User: The target is the archaeal UPF0201 protein C4K48_12095.

Target sequence: MEITIRCPVHPTEDTERVKKAVETHLGDIPLGIVKHDQILEMTSTDTDRDRLSLVKQAIHEKRILAAVRTRLLKNFNDLEYTTSIHLDKQAAFVGKFRLIDNDDENPPLGSIEIHLLFTSVPLFREFLDWFCPRTKDGKVIS

Starting nanobody, numbered sequentially along the chain: QVQLVESGGGLVQAEGSLRLSCLVSGDDFDEFLIGWYRQAPGKQREFVARIDDEDGTDYADSVRGRFTISKDNSKKTLYLQMGSLQPEDTAVYYCRLIFYTDYWGQGTQVTVSS

Computed backbone of the complex, before any changes:
């Protein structure tokens, strides 16, 4: 699998503060800065799912496994094997984890974007079972 | 082994309706995604609608609001209710089930005349 982290840096934002916001949820990862269409963007690419271990821990502690699983399934392109979730960048500035799970929500300063690419649908299923397993009555089931 | 058999295709006039069925048969399978895909002559196969393992539904933008996917687990049957049909909906419609591998049905022809 391939993991791409992206987070826009608005011209009015402090780059180091945005970096710390990303690191709040993803830890000390190699972040590059690129310019795309007049917008600066922090980005990182990795193939190791353990880069998402802090996010996984946060979704389990917040008991939002079903919401995250639903979002990954809704965003899943099963012919291209891609999906994504977005985390609230403003919440990350104050150390809070918040999933953006409403299609109509479009934060003006952008979000922390986690883009996933798989080589097959079974591998996406294996990832879901690891990252955000199914639940019943708030408890993980298999 | 799993087998998928589509039925319910045919010729219909524009603005008409059809209901497709997909009978799933076989031993000891677990579904992850099940859905409908279509292929028009000279085009690539495209997504139409699916149901995931949380019973959430998703639709291609071109059919949203006109088509409804559903399933009846007691009959092991997936349905596609197609309404407000247009000539652009003319295609072979395929049922697909995914768990460890991809299973595809043989397809059923839908032809929408103007």

Reply: The structures and binding effects here are all model predictions, so experiments might show something different.

User: The first trial is L33D, in the binder's CDR1. Is it bad news for binding?

Reply: Yes, predicted binding suffers badly. In the parent, meaning the best design so far, Leu33 rests against the target's Phe76. With Asp33, the model finds no reliable binding pose. A short, charged side chain is probably a poor partner for that aromatic ring. The parent stays.

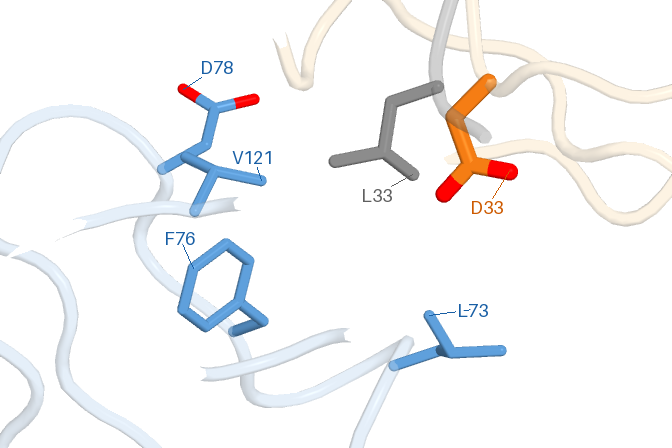
L33D overlaid on the parent's pose, with the old side chain gray, the new one orange, and target residues Leu73, Phe76, Asp78 and Val121 blue. Throughout, dashed lines are the polar contacts of just the one model drawn; the description keeps to bonds found in a majority of the models.

User: What does Y100M, in CDR3, do to affinity for the target?

Reply: It sharply reduces predicted affinity and is dropped. The binder's Tyr100 only grazes the target's Pro122, yet the methionine variant cannot be placed with confidence. That faint contact doesn't explain so large a loss.

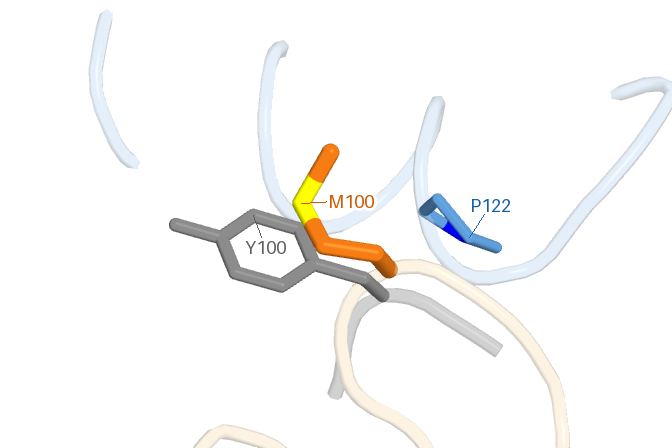
Y100M beside the target's Pro122.

User: Does F32W in CDR1, together with E54S in CDR2, compromise recognition?

Reply: Yes, predicted recognition is compromised, so neither is kept. The binder's Phe32 nestles among the target's Leu73, Val121, Phe124, Arg125 and Leu128, while its Glu54 forms salt bridges with the target's Arg69 and Arg134. The variant has no dependable pose. Tryptophan may be too bulky for that mostly hydrophobic patch, and serine cannot form salt bridges, but the trial doesn't separate these effects.

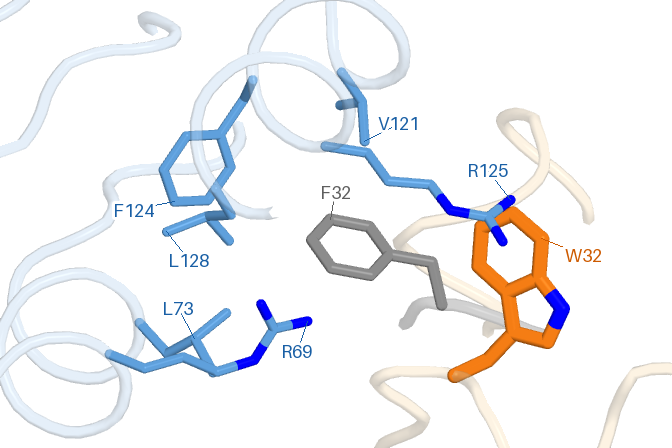
F32W among target residues Arg69, Leu73, Val121, Phe124, Arg125 and Leu128.

User: Is it correct to say that R50Y, in CDR2, outperforms the parent?

Reply: No, it is predicted to bind far worse, and the parent stands. The binder's Arg50 hydrogen-bonds to the target's backbone at Leu73 and Phe76 and forms a salt bridge with its Asp78. With Tyr50, the pose becomes uncertain, likely because tyrosine lacks arginine's positive charge and multiple hydrogen-bond donors.

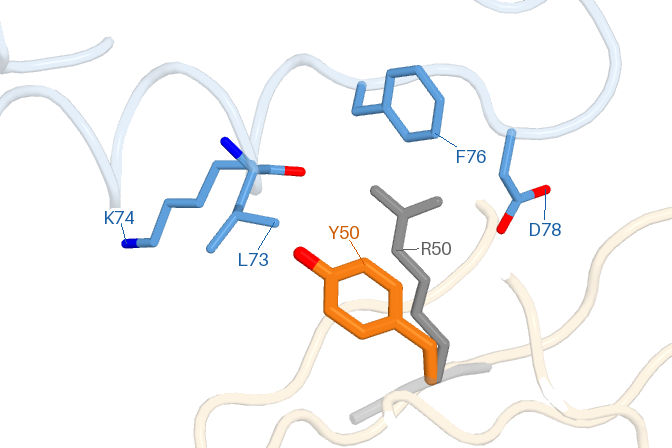
R50Y overlaid on the parent's pose, with target residues Leu73, Lys74, Phe76 and Asp78.

User: Does pairing F32L with F99S, in CDR3, weaken or strengthen binding?

Reply: Neither; predicted binding is about steady, and the pair isn't adopted. Leu32 keeps phenylalanine's target partners except Val121. The binder's Phe99 brushes the target's Pro122 and Arg125, whereas Ser99 brushes Val121 and Arg125. Gains elsewhere may compensate: the binder's Asp30 and Arg50 add backbone hydrogen bonds with the target's Arg125 and Lys74, respectively, and its Leu33 reaches the target's Leu73.

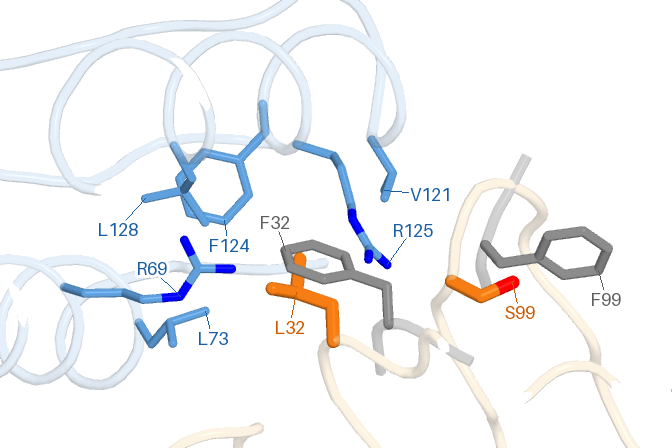
F32L and F99S with target residues Arg69, Leu73, Val121, Phe124, Arg125 and Leu128.

User: Should D53E, in CDR2, be avoided?

Reply: No, it boosts predicted binding, and this variant becomes the parent. Glu53 keeps aspartate's salt bridge to the target's Arg69 and adds packing against its Leu73, plausibly because it carries the same charge on a longer arm. The binder's Glu54 lets go of that arginine, but its framework Tyr37 now meets the target's Leu79, and its Arg96 hydrogen-bonds to the target's Asp78 backbone.

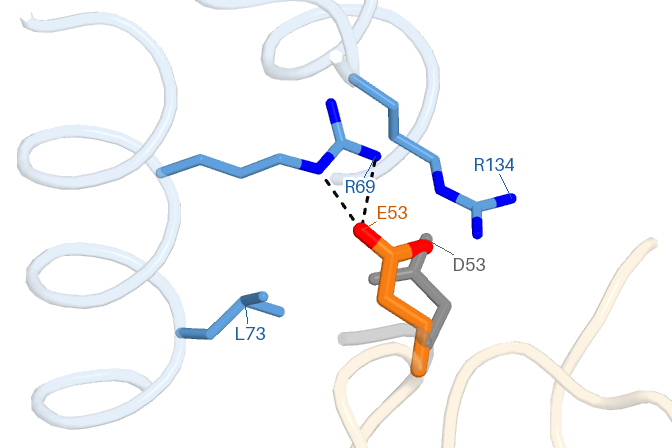
D53E with target residues Arg69, Leu73 and Arg134.

User: Is E31F in CDR1, combined with E54Y, bad news for binding?

Reply: No, good news: predicted binding rises, and both carry forward. Binder position 54 trades a salt bridge with the target's Arg134 for packing against its Arg69 and Leu73, a surface that may suit a broad aromatic ring. The binder's Tyr100 also settles against the target's Arg125. Position 31 makes no lasting contact before or after, so Tyr54 is the likelier contributor, though neither substitution is tested alone.

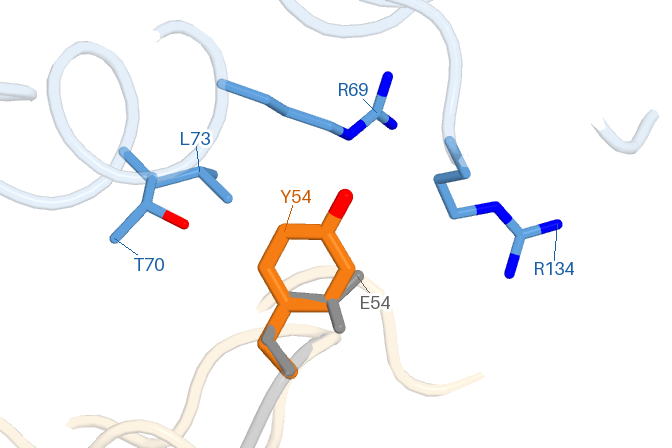
E54Y with target residues Arg69, Thr70, Leu73 and Arg134.

User: What does F32D do to affinity?

Reply: It greatly reduces predicted affinity and is discarded. In this parent, Phe32 lies against the target's Leu73, Phe124, Arg125 and Leu128; with Asp32, no convincing pose emerges. Even with an arginine nearby, burying a carboxylate among those greasy side chains is probably too costly.

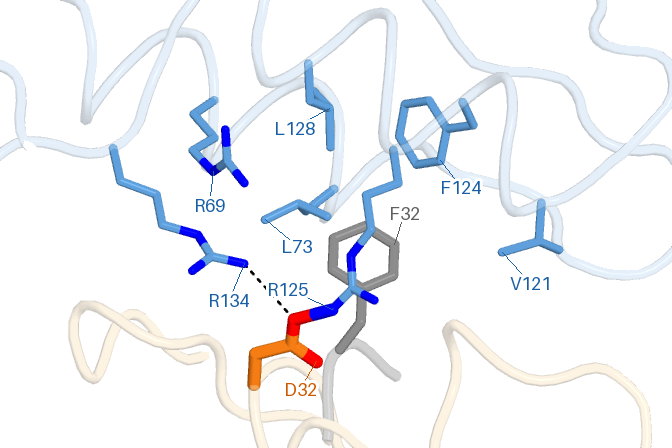
F32D with target residues Arg69, Leu73, Val121, Phe124, Arg125, Leu128 and Arg134.

User: Do L33I and Y100R together compromise recognition?

Reply: Yes, modelled recognition is severely compromised, so the parent stays. Its Leu33 contacts the target's Phe76 and its Tyr100 the target's Arg125, while the variant can't be positioned reliably. Arg100 might repel that target arginine, and isoleucine's branching near the backbone might spoil the fit at 33. Either or both could be responsible.

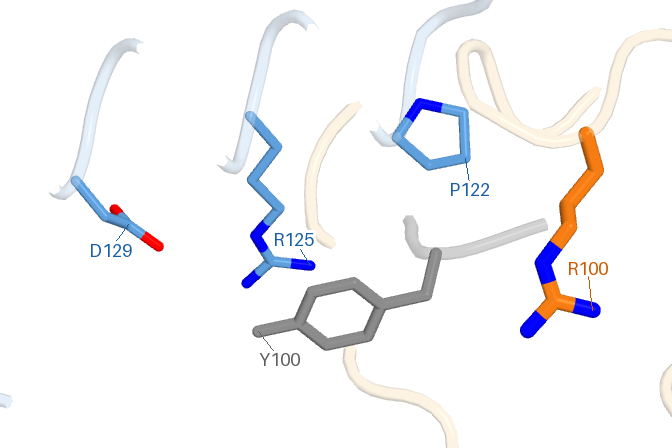
Y100R overlaid on the parent's pose, with target residues Pro122, Arg125 and Asp129.

User: Is it fair to say that D58Q, in CDR2, outperforms the parent?

Reply: Yes, it is predicted to bind better and becomes the new parent. The binder's Asp58 has no stable target contact, whereas Gln58 leans on the target's Lys74. Reach seems to matter more here than opposite charge. At the target's Arg125, the binder gains a backbone hydrogen bond from Phe99 and loses a salt bridge from Asp30.

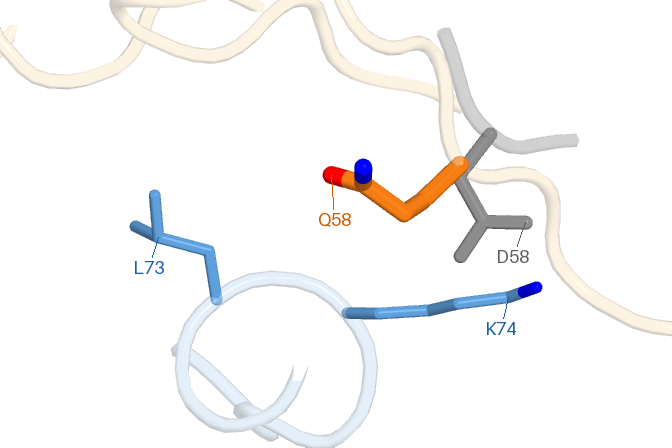
D58Q with target residues Leu73 and Lys74.

User: Does R96K, in CDR3, weaken or strengthen binding?

Reply: It weakens predicted binding a great deal and isn't kept. The binder's Arg96 holds the target's Asp78 through both a salt bridge and a hydrogen bond to its backbone; Lys96 makes no persistent contact. The binder's Tyr37 also loses its packing against the target's Asp78 and Leu79, and its Tyr54 swaps the target's Leu73 for Ala66. New contacts from binder residues Gln58 and Ile98 don't make up the difference. Since the charge is unchanged, arginine's length and forked tip probably matter.

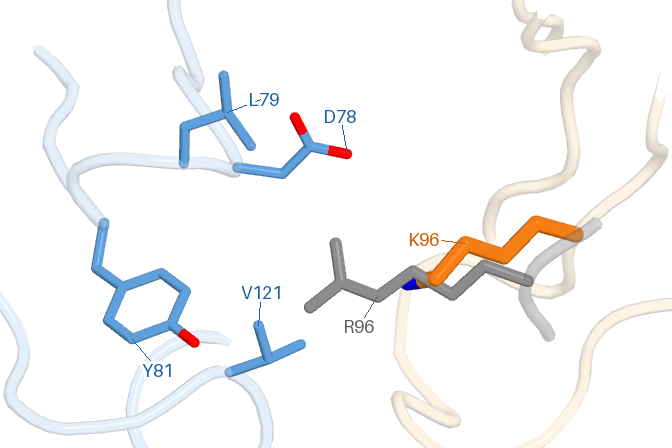
R96K with target residues Asp78, Leu79, Tyr81 and Val121.

User: Should I98L, in CDR3, be avoided?

Reply: Yes, predicted binding drops, so the parent stands. Ile98 touches the target's Val121, and Leu98 touches its Asp78 as well. However, the binder's Tyr54 leaves the target's Leu73, and its Phe99 loses the hydrogen bond to the target's Arg125, although Asp30 regains its salt bridge. Leucine's different shape may nudge the binder out of position.

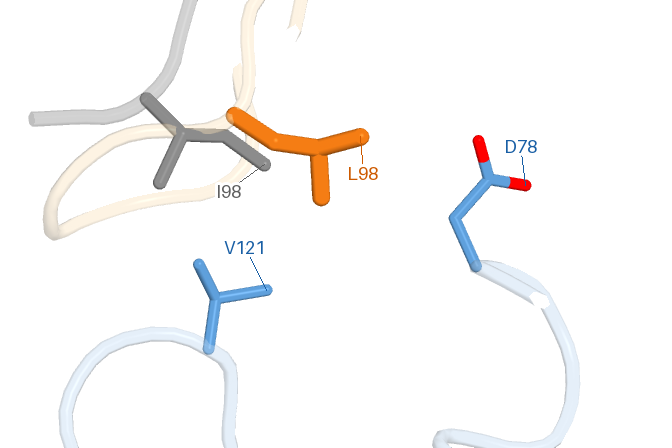
I98L with target residues Asp78 and Val121.

User: Is G56S in CDR2, along with F99S, bad news for binding?

Reply: No, computed binding improves, and both join the parent. Binder position 56 has no consistent target contact either way, and Ser99 keeps the backbone hydrogen bond to the target's Arg125, which needs no aromatic ring. The binder's Ile98 picks up the target's Pro122, while its Asp52 and Tyr54 lose touch with the target's Leu73 and Arg134, respectively. These shifts don't clearly explain the gain or single out either substitution.

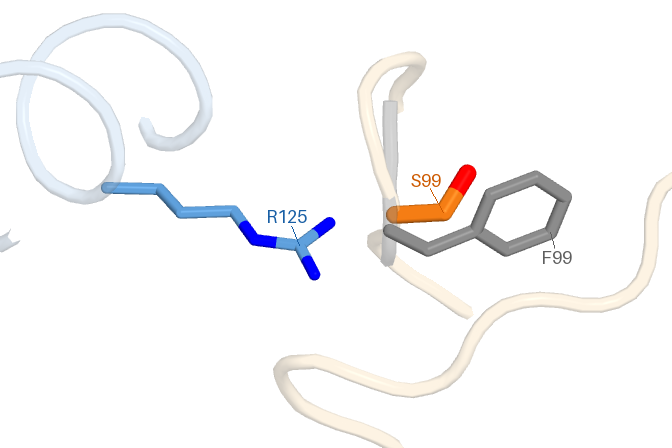
F99S beside the target's Arg125.

User: What does I98A do to affinity?

Reply: It raises predicted affinity and is carried forward. Ile98 contacts the target's Val121 and Pro122, while Ala98 retains only Val121. The binder's Asp102 now meets that proline, and its Arg50 adds packing against the target's Asp78, though Ser99 loses its hydrogen bond. Given leucine's poorer showing, a small side chain may let neighbouring residues settle closer.

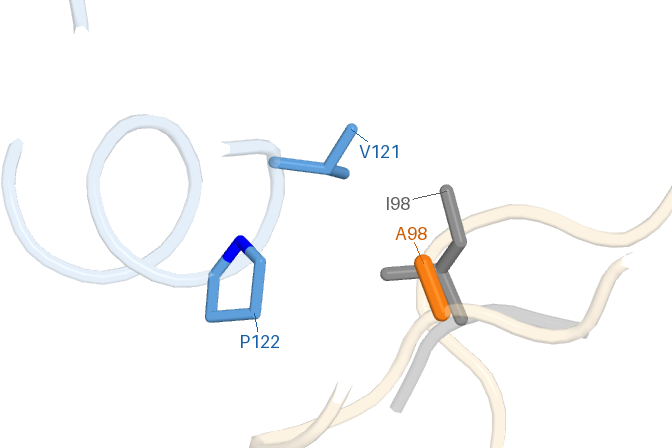
I98A with target residues Val121 and Pro122.

User: Do F32L and R50E together compromise recognition?

Reply: Yes, predicted recognition is far worse, and the parent stays. Its Phe32 covers the target's hydrophobic patch, and its Arg50 grips the target's Asp78 and nearby backbone; the variant yields no trustworthy pose. Repulsion between Glu50 and that aspartate is the likelier cause, since F32L is tolerated alongside F99S in an earlier parent, but this trial doesn't isolate it.

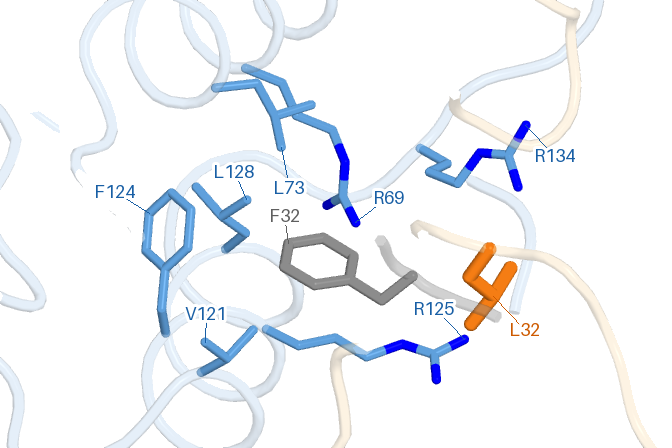
F32L overlaid on the parent's pose, with target residues Arg69, Leu73, Val121, Phe124, Arg125, Leu128 and Arg134.

User: Which design is best overall?

Reply: The one carrying E31F, D53E, E54Y, G56S, D58Q, I98A and F99S. It is predicted to bind far better than the starting nanobody, with a confidently modelled interface.

Final sequence: QVQLVESGGGLVQAEGSLRLSCLVSGDDFDFFLIGWYRQAPGKQREFVARIDEYDSTQYADSVRGRFTISKDNSKKTLYLQMGSLQPEDTAVYYCRLASYTDYWGQGTQVTVSS

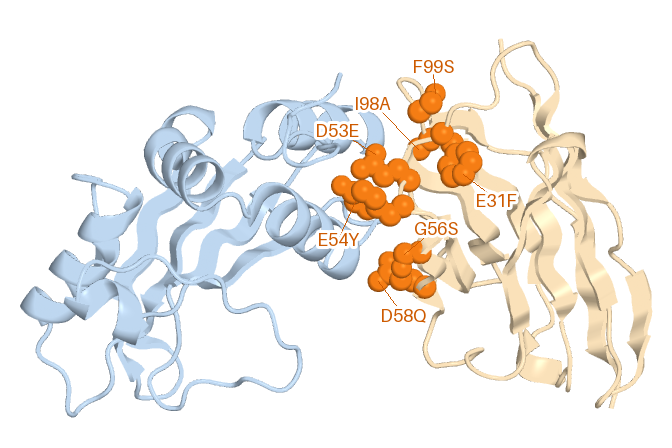
The whole final complex, with the target pale blue, the binder pale orange, and side chains that differ from the start as orange spheres.

User: So what does this target want from a binder?

Reply: The predictions favor two main anchors. One is polar: the binder's Arg50 and Arg96, supported by Tyr37, converge on the target's Asp78 and the surrounding loop. The other is hydrophobic: the binder's Phe32 sits among the target's helical residues Leu73, Val121, Phe124, Arg125 and Leu128, with its neighbour Leu33 against the target's Phe76.

Around these, the favored binder has glutamate at 53 and tyrosine at 54 facing the target's Arg69 and Leu73, glutamine at 58 hydrogen-bonding to the target's Lys74 backbone, a small residue at 98 against the target's Val121, and tyrosine at 100 against the target's Arg125.

The predictions argue against aspartate at binder positions 32 or 33, leucine at 98, and replacing Arg50, Arg96 or Tyr100. At 96, even lysine is a poor stand-in, so keeping the charge alone appears not to be enough.